The target is an AlpA family phage regulatory protein from Rhodobacterales, possibly a single domain of it, and the binder is a nanobody.

Target sequence: MTQNATKSDLDTAARSKSGPDSLNGQTFLRDTQVAQRYGVSRVTIWRWVKDGHAFPKPIKLTDAVTRWKLSDLEAWEAARAAA

Starting nanobody: QVQLVESGGGLVQAGGSLRLSCAASGSTGSAFVMGWYRQAPGKQREVVATSFGGAHTLYADSVKGRFTISRDNDKNTVDLQMNNLKPEDTADYYCRALMLSPNGLELDYWGQGTQVTVSS

Predicted starting complex, target first:
């Protein structure tokens, strides 16, 4: 079954400040958490988004809140580890 | 230009331990991915363990709980501690470093390998 998020659900996920957020079984990471995951700076994470490496793009949960889906990060990691 | 040199391979009895080390020479930056791969005779090369630079690591299911990958940024090395070795672990072991530049270039380096033989 496909889960559909409403704007209210996205606003709820966006308001968590204390670690990985979860919505409908999907974990979302902020840029600081993604940077910590890979041991690089936040600036590097945003450069990867802009400059390639097929790095997963984040989604905007609100005009002010941008998050990565953990599942997208895990798929990208698997592709890099296999190569 | 980066060269990767593996060391620590050898012959060991089943149940024994070995520690592989990989030193990066000529490196001027931090690798995004450093990992260990292996290739047994007649098989395709497979991932053993991958370090993504932070605390995040991945292990092949066949080695979880027995092998531990670690990095030392001061020595510019990545090590693989292999415990409770089995004959199935017999293979050539290769170090890999993947460098992701800020401007989109990817540089993928492989070592020449070190042989591990586990006797029954």
């Amino acid at each position: 079954m496909t889960q559909n998020a409403t704007k209210s659900d996205l606003d709820t996920a966006a308001r968590s400040k204390s670690g990985p957020d979860s919505l409908n079984g999907q974990t979302f990471l902020r840029d600081t958490q993604v940077a910590q995951r890979y041991g690089v700076s936040r600036v590097t994470i945003w450069r990867w988004v802009k400059d390639g490496h097929a790095f997963p793009k984040p989604i905007k949960l609100t005009d002010a809140v941008t998050r990565w889906k953990l599942s997208d990060l895990e798929a990208w990691e698997a592709a890099r580890a296999a190569a | 230009q980066v060269q990767l040199v593996e060391s620590g391979g050898g012959l060991v009895q089943a149940g024994g331990s070995l520690r592989l080390s990989c030193a990066a020479s000529g490196s001027t930056g931090s690798a995004f991915v450093m990992g260990w791969y292996r290739q047994a005779p007649g098989k395709q090369r497979e991932v053993v363990a991958t370090s993504f630079g932070g605390a995040h690591t991945l292990y092949a299911d066949s080695v979880k709980g027995r092998f531990t990958i670690s990095r030392d940024n001061d020595k510019n090395t990545v090590d693989l501690q292999m415990n409770n070795l089995k004959p199935e672990d017999t293979a050539d072991y290769y170090c890999r470093a993947l460098m992701l530049s800020p401007n989109g270039l990817e540089l993928d380096y492989w070592g020449q390998g070190t042989q591990v033989t586990v006797s029954s």

Residues are numbered sequentially along each chain, not by an antibody scheme. The site is mostly helical, mixing the target's aromatic Tyr38, Trp48 and Trp76 with charged Arg37, Glu77 and Arg80, a small Ala81 and the loop residue His53. Nothing here is measured in a lab: every structure and every outcome is a computed prediction. Each trial makes its swaps in the best design so far and is compared with it.

Trial 1 changes phenylalanine 52 to tyrosine, glycine 54 to glutamine, leucine 100 to tyrosine and glycine 104 to glutamate. In CDR2, Phe52 rests on the target's Tyr38 and Glu77; in CDR3, Leu100 lies against its Trp48 and His53. Both glycines only graze the target. Together, the swaps lower the predicted affinity. No reliable pose emerges, so contacts cannot single out a cause, and the starting design stays.

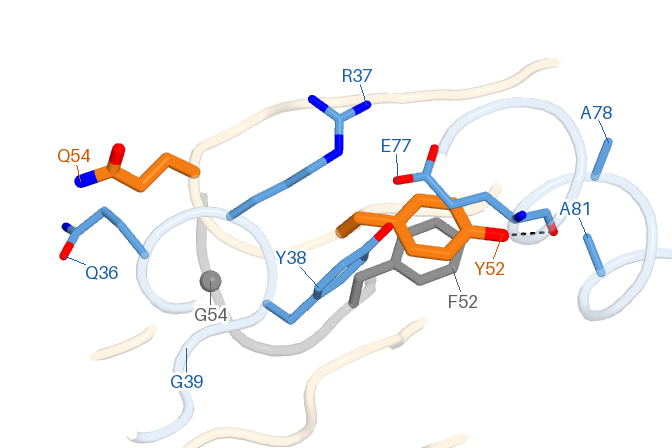
Phenylalanine 52 to tyrosine and glycine 54 to glutamine near the target's Arg37, Tyr38 and Glu77, with old side chains gray, new ones orange and target residues blue. Throughout, dashed lines are the polar contacts of just the one model drawn; the text counts only contacts that most of the models share.

Trial 2 changes phenylalanine 32 to tyrosine and glutamate 106 to leucine. Phe32, in CDR1, sits among the target's Tyr38, Trp48 and Trp76, while Glu106, in CDR3, hydrogen-bonds to its His53 and forms a salt bridge with its Arg80. This variant is predicted to bind far more loosely, and its placement is uncertain. A hydroxyl may fit poorly among the rings, and leucine cannot make the salt bridge; either could be responsible.

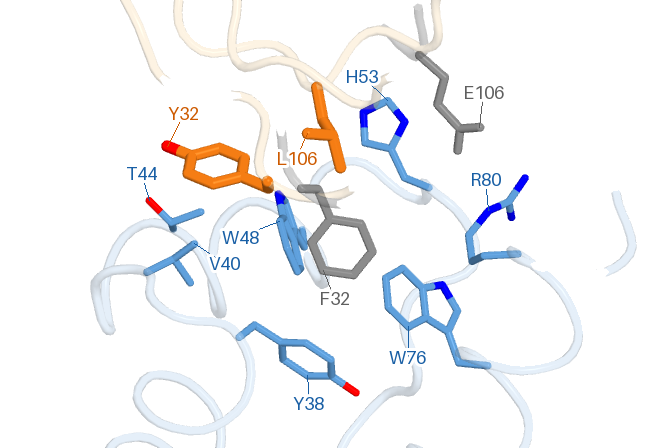
Phenylalanine 32 to tyrosine and glutamate 106 to leucine, with the target's Tyr38, Trp48, His53, Trp76 and Arg80.

Trial 3 changes phenylalanine 32 to leucine, at that same aromatic cluster, and glycine 53 to proline in CDR2, where the glycine brushes the target's Tyr38 and Gly39. In the model, the pair improves recognition, and both swaps are carried forward. The nanobody shifts: Leu32 now meets the target's Tyr38, Trp76 and Arg80, while Pro53 lies against its Arg37, Tyr38 and Glu77 and makes a backbone hydrogen bond to Arg37. The binder's Val33 also reaches the target's Arg80 and Ala81. A smaller hydrophobe and a stiffer loop may together allow a closer fit.

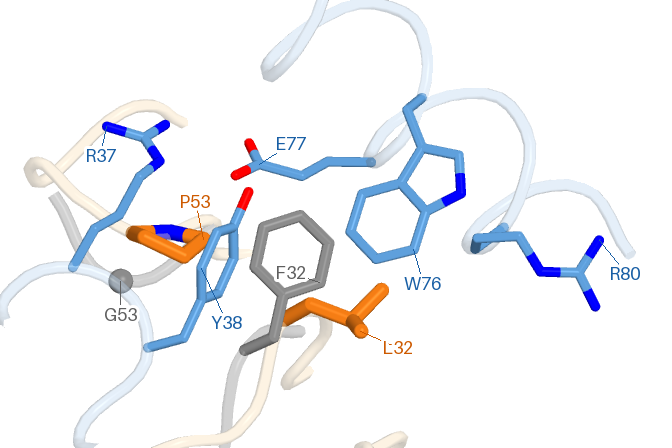
Phenylalanine 32 to leucine and glycine 53 to proline, with the old binder overlaid on the new pose, beside the target's Arg37, Tyr38, Trp76, Glu77 and Arg80.

Trial 4 changes serine 30 to asparagine, histidine 56 to arginine, proline 102 to aspartate and asparagine 103 to tyrosine. Ser30 skims the target's Tyr38 and Gly39, and His56, in CDR2, has no stable partner in the shifted pose. In CDR3, the backbone of Pro102 bonds to the target's Arg47 and Trp48, and that of Asn103 to its His53. The modelled hold is firmer, and this becomes the best design so far.

Arg56 forms salt bridges with the target's Glu74 and Glu77. Asp102 keeps the backbone bonds and adds contact with the target's Thr44, Tyr103 leans on its Arg47, and Asn30 stays peripheral. Pairing arginine with an acidic patch is a plausible source of the gain, though no swap is isolated.

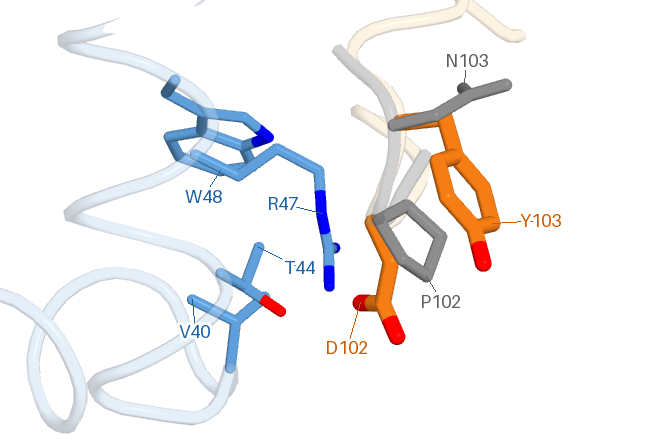
Proline 102 to aspartate and asparagine 103 to tyrosine, beside the target's Thr44, Arg47 and Trp48.

Trial 5 changes valine 33 to alanine in CDR1 and leucine 98 to alanine in CDR3. Val33 touches the target's Ala81, and Leu98 its Arg80. Predicted affinity falls sharply. Ala33 still reaches Ala81, but Ala98 has no lasting contact. Arginine's long carbon stem offers a surface for hydrophobic packing, and leaving it uncovered probably contributes to the loss.

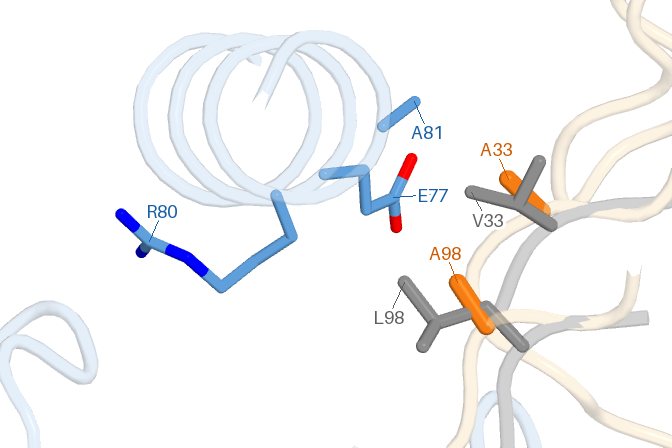
Valine 33 to alanine and leucine 98 to alanine, with the target's Glu77, Arg80 and Ala81.

Trial 6 changes proline 53 to phenylalanine and arginine 96 to proline. Pro53 nestles against the target's Arg37, Tyr38 and Glu77, and Arg96, at the base of CDR3, hydrogen-bonds to the backbone of its Ala81. Binding is expected to be much looser, and no dependable pose is found. The large ring may crowd its neighbours, while proline at 96 cannot donate a hydrogen bond and could distort the strand.

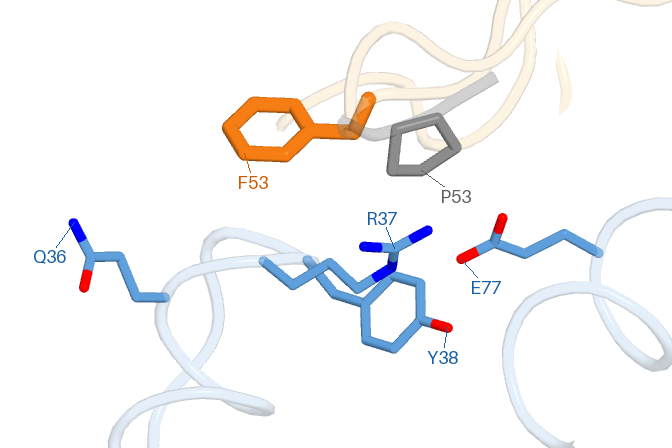
Proline 53 to phenylalanine, beside the target's Arg37, Tyr38 and Glu77.

Trial 7 makes one swap, proline 53 to serine, at the same contact with the target's Arg37, Tyr38 and Glu77. The model indicates poorer recognition. Ser53 keeps the backbone bond to Arg37 and still touches Arg37 and Tyr38, but it loses Glu77. This suggests that proline's ring itself matters, through packing, rigidity or both.

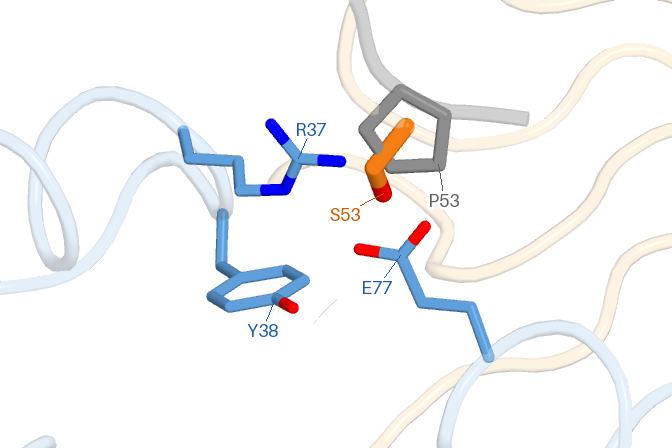
Proline 53 to serine, with the target's Arg37, Tyr38 and Glu77.

Trial 8 combines proline 53 to serine with leucine 100 to phenylalanine. Pro53 has the same partners as before, and Leu100 now lies on the target's Trp48 and Trp76. The computed grip is looser than that of the best design so far. Ser53 again misses Glu77, while Phe100 keeps both tryptophans and adds the target's His53. Serine alone is already unfavourable, so we learn only that phenylalanine does not rescue it.

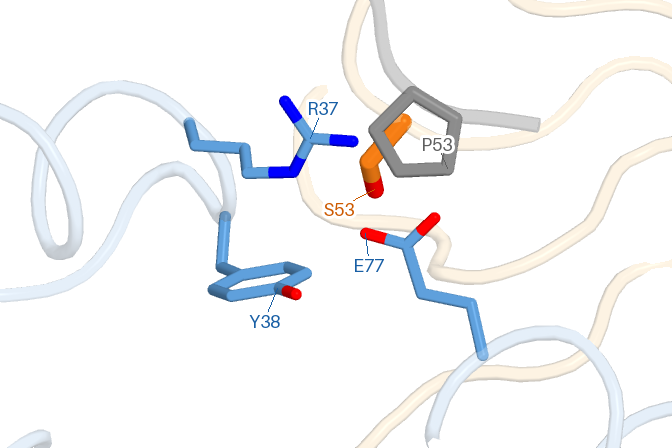
Proline 53 to serine in the two-swap variant, near the target's Arg37, Tyr38 and Glu77.

Trial 9 changes only arginine 96 to asparagine, at the hydrogen bond to the backbone of the target's Ala81. The swap reduces predicted affinity. Asn96 merely brushes the target's Ala82, and the binder's Asp102 loses its backbone bond to Trp48. Asparagine can donate hydrogen bonds too, but it seems too short to make this one.

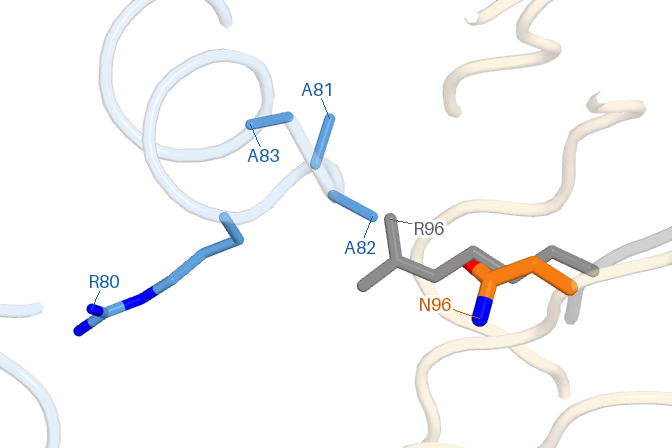
Arginine 96 to asparagine, beside the target's Arg80, Ala81, Ala82 and Ala83.

Trial 10 changes leucine 100 to phenylalanine and aspartate 102 to histidine. Leu100 covers the target's two tryptophans, and Asp102 touches its Thr44 and bonds through the backbone to its Arg47 and Trp48. The variant is predicted to bind less tightly. Phe100 again adds the target's His53, but His102 loses the backbone bonds and only skims Thr44. Those bonds may be worth more than the extra aromatic contact, though the swaps are not separated.

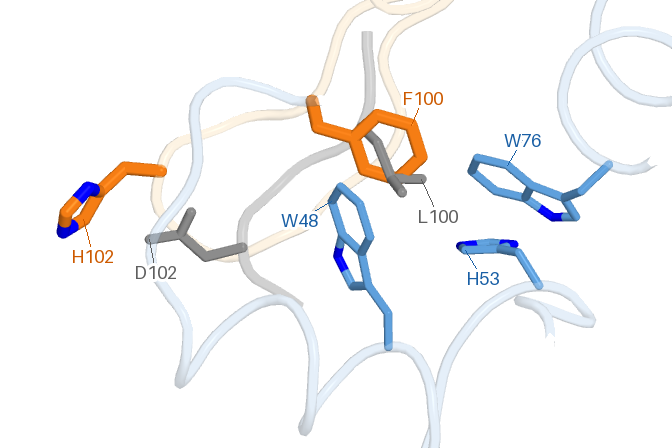
Leucine 100 to phenylalanine and aspartate 102 to histidine, with the old binder overlaid on the new pose, near the target's Trp48, His53 and Trp76.

Trial 11 changes proline 53 to aspartate and arginine 96 to leucine, at the contacts with the target's Arg37, Tyr38 and Glu77 and with its Ala81 backbone, respectively. Modelled recognition suffers badly, and the complex has no trustworthy pose. Aspartate may be repelled by Glu77, and leucine's side chain cannot replace arginine's hydrogen bond.

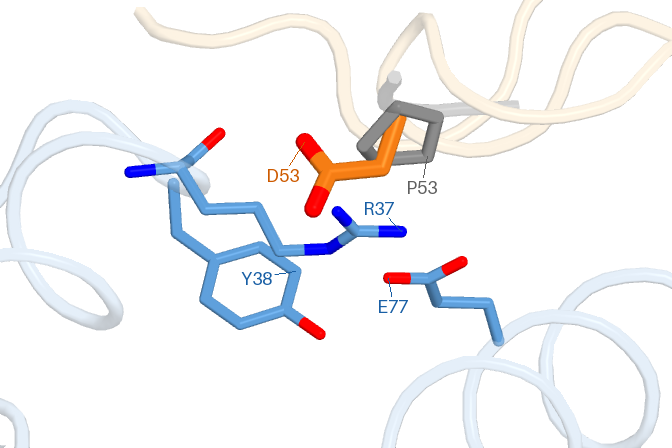
Proline 53 to aspartate, with the variant overlaid on the earlier design's pose, beside the target's Arg37, Tyr38 and Glu77.

Trial 12 changes leucine 100 to aspartate and serine 101 to proline. Leu100 sits on the target's Trp48 and Trp76, and Ser101 is at the edge of Trp48. The predicted hold is far looser, again without a clear binding position. Burying a charge against tryptophans is generally costly, and proline may also bend the loop unfavourably.

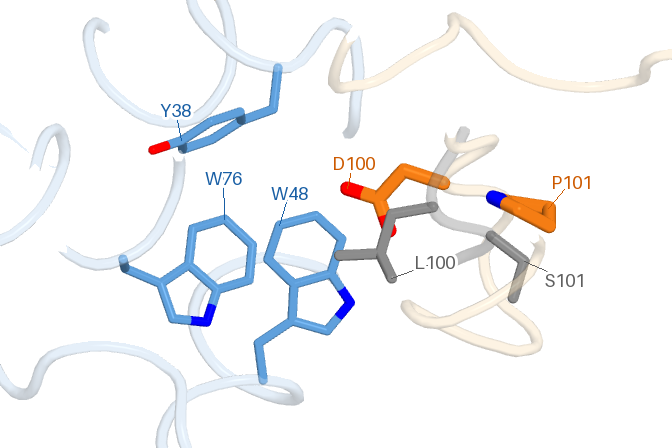
Leucine 100 to aspartate and serine 101 to proline, with the target's Tyr38, Trp48 and Trp76.

Trial 13 changes phenylalanine 52 to histidine and serine 101 to alanine. Phe52 now spans the target's Glu77, Ala78 and Ala81, while Ser101 has only its light touch on Trp48. Computed affinity drops steeply, and the model cannot place the binder with confidence. A polar ring may suit the two alanines poorly, but the swap at 101 cannot be ruled out.

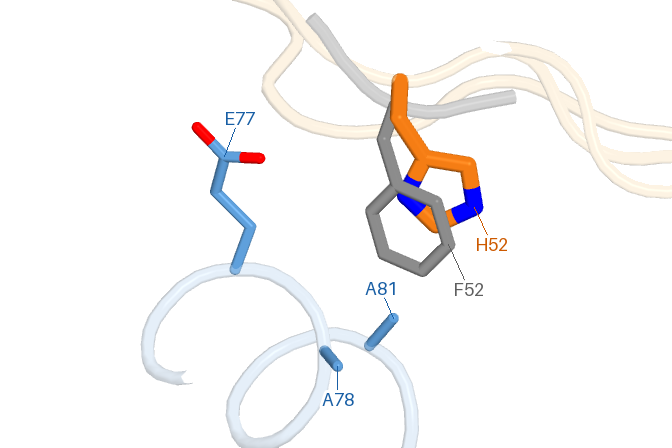
Phenylalanine 52 to histidine, beside the target's Glu77, Ala78 and Ala81.

Trial 14 changes valine 33 to isoleucine and proline 53 to glutamate. Val33 contacts the target's Ala81, and Pro53 its Arg37, Tyr38 and Glu77. Binding is expected to be much weaker. Ile33 adds Arg80, and the binder gains other contacts with Arg80 and Ala81. Glu53, however, keeps only Tyr38, and the binder's Asp102 loses its bond to Trp48. The loss of proline is the likelier cause, since serine there is unfavourable by itself.

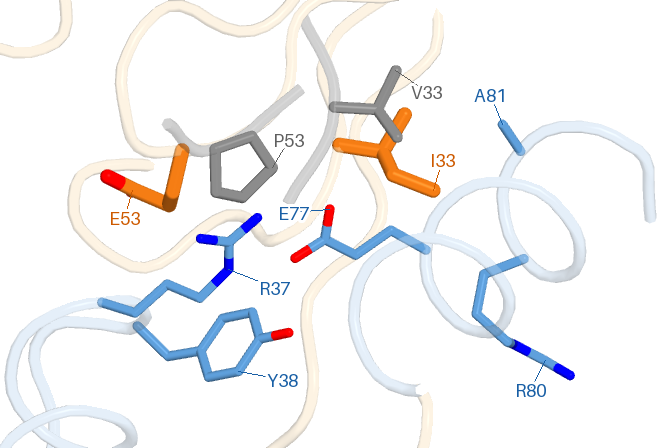
Valine 33 to isoleucine and proline 53 to glutamate, with the target's Arg37, Tyr38, Glu77, Arg80 and Ala81.

Trial 15 changes glycine 54 to alanine and serine 101 to aspartate. The old residues just graze the target's Arg37 and Trp48, respectively. The model points to better recognition, and both swaps join the best design so far. Ala54 remains marginal, while Asp101 makes a backbone hydrogen bond to Trp48. The binder's framework Tyr37 bonds to the backbone of the target's Ala81, and Pro53 gives up its bond to Arg37. The new bonds involve backbone, so the benefit may lie in loop shape more than in charge pairing.

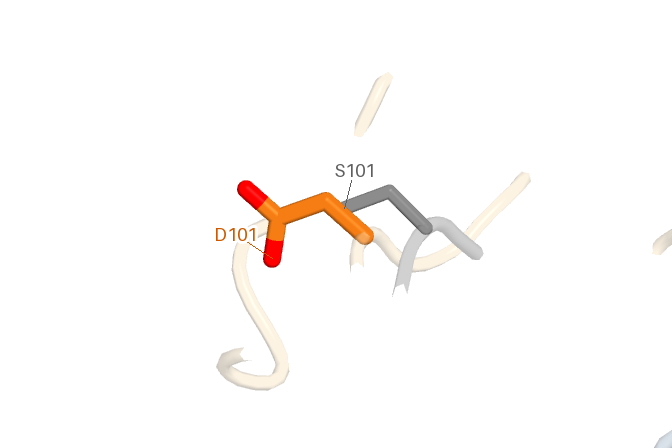
Serine 101 to aspartate, with no target residue near enough to be drawn.

Trial 16 changes leucine 100 to glycine and aspartate 101 to histidine, removing the side chain that covers the target's Trp48 and Trp76 and replacing the residue whose backbone bonds to Trp48. The modelled grip is much looser. The nanobody shifts, and both new residues only skim the surface around the target's Val40 and Trp48. The binder's Leu32 loses Glu77 and Arg80, and its Val33 loses Ala81. This stretch of CDR3 probably helps seat the whole binder.

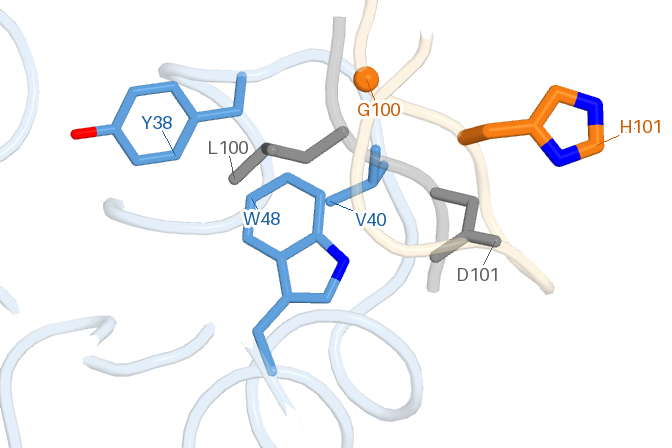
Leucine 100 to glycine and aspartate 101 to histidine, with the old binder overlaid on the new pose, near the target's Tyr38, Val40 and Trp48.

Trial 17 changes only phenylalanine 52 to leucine, where the ring lies across the target's Glu77, Ala78 and Ala81. Predicted affinity improves, and the swap is kept. Leu52 touches Glu77 and Ala81 only lightly, while the binder's Leu58 gains contact with Ala78 and its Leu32 loses Glu77. The contacts do not fully explain the gain; removing the ring may let CDR2 settle more comfortably on the helix.

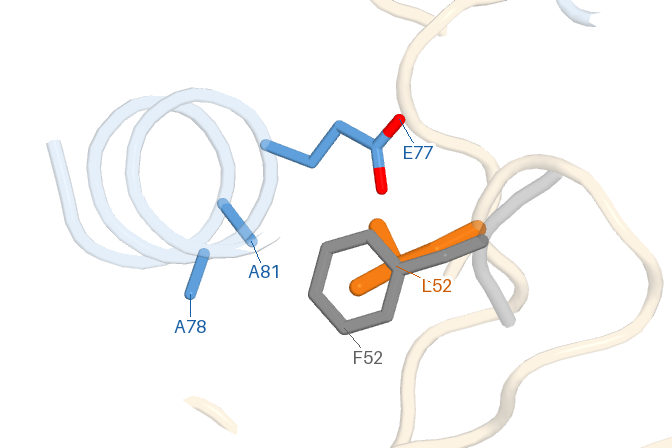
Phenylalanine 52 to leucine, beside the target's Glu77, Ala78 and Ala81.

Trial 18 changes valine 33 to leucine and leucine 52 to valine. Val33 rests on the target's Arg80 and Ala81, and Leu52 brushes its Glu77 and Ala81. The variant is predicted to bind more loosely, so neither swap is kept. Leu33 retains both partners, but Val52 has no consistent contact. The binder's Arg96 loses its bond to Ala81 and sits near the like charge of Arg80. Extra bulk at 33 may displace that arginine, or valine may be too short at 52.

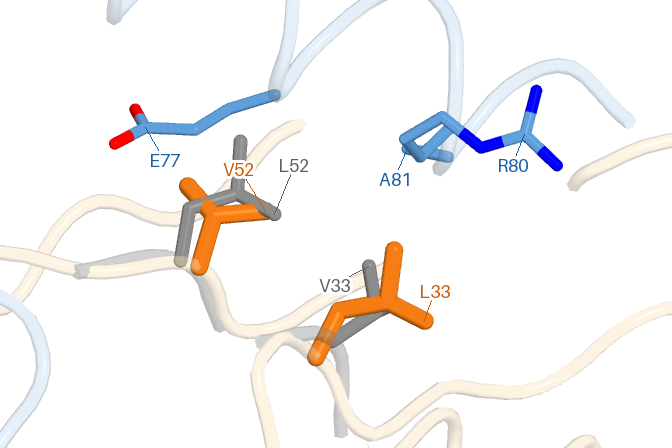
Valine 33 to leucine and leucine 52 to valine, with the target's Glu77, Arg80 and Ala81.

The best design overall is that of trial 17, which also carries the swaps of trials 3, 4 and 15. It is predicted to bind far better than the starting nanobody, with a confidently modelled interface.

Final nanobody: QVQLVESGGGLVQAGGSLRLSCAASGSTGNALVMGWYRQAPGKQREVVATSLPAARTLYADSVKGRFTISRDNDKNTVDLQMNNLKPEDTADYYCRALMLDDYGLELDYWGQGTQVTVSS

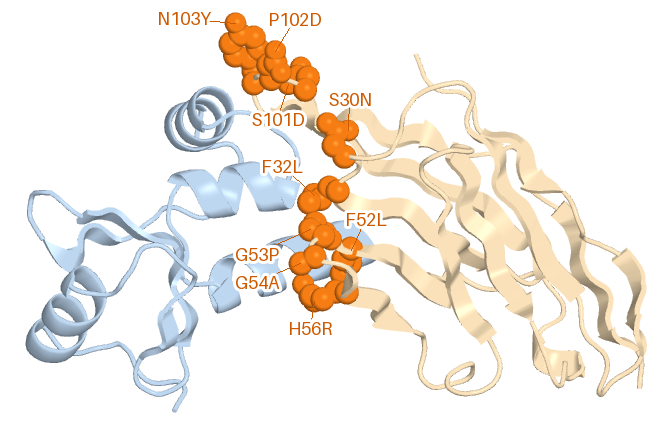
The whole final complex, with the target pale blue, the binder pale orange and the side chains that differ from the start as orange spheres.

For this target, the predictions favor medium-sized aliphatic side chains at the centre of the interface. The binder's Leu32 and Leu100 between them cover the target's Tyr38, Trp48 and Trp76, its Val33 and Leu98 lie against Arg80, and its Leu58 meets Ala78. Two choices in CDR2 are supported by single swaps: proline over serine at 53, against the target's Arg37, Tyr38 and Glu77, and leucine over phenylalanine at 52.

Around this core, the predictions favor polar groups with enough reach. The binder's Arg96, also supported by a single swap, bonds to the backbone of the target's Arg80 and Ala81, with the binder's Tyr37 joining it at Ala81. Its Arg56 pairs with the target's Glu77, despite lying near Arg37, and its Glu106 pairs with Arg80. At the tip of CDR3, Asp101 and Asp102 supply backbone bonds to the target's Arg47 and Trp48, and Tyr103 rests on Arg47.

The changes to avoid are replacing the binder's Pro53 or Arg96 and, on evidence from combined swaps only, shrinking Leu98 or Leu100, placing an acid or an aromatic ring at 100, putting a polar ring at 32 or 52, or giving up the charge at 106.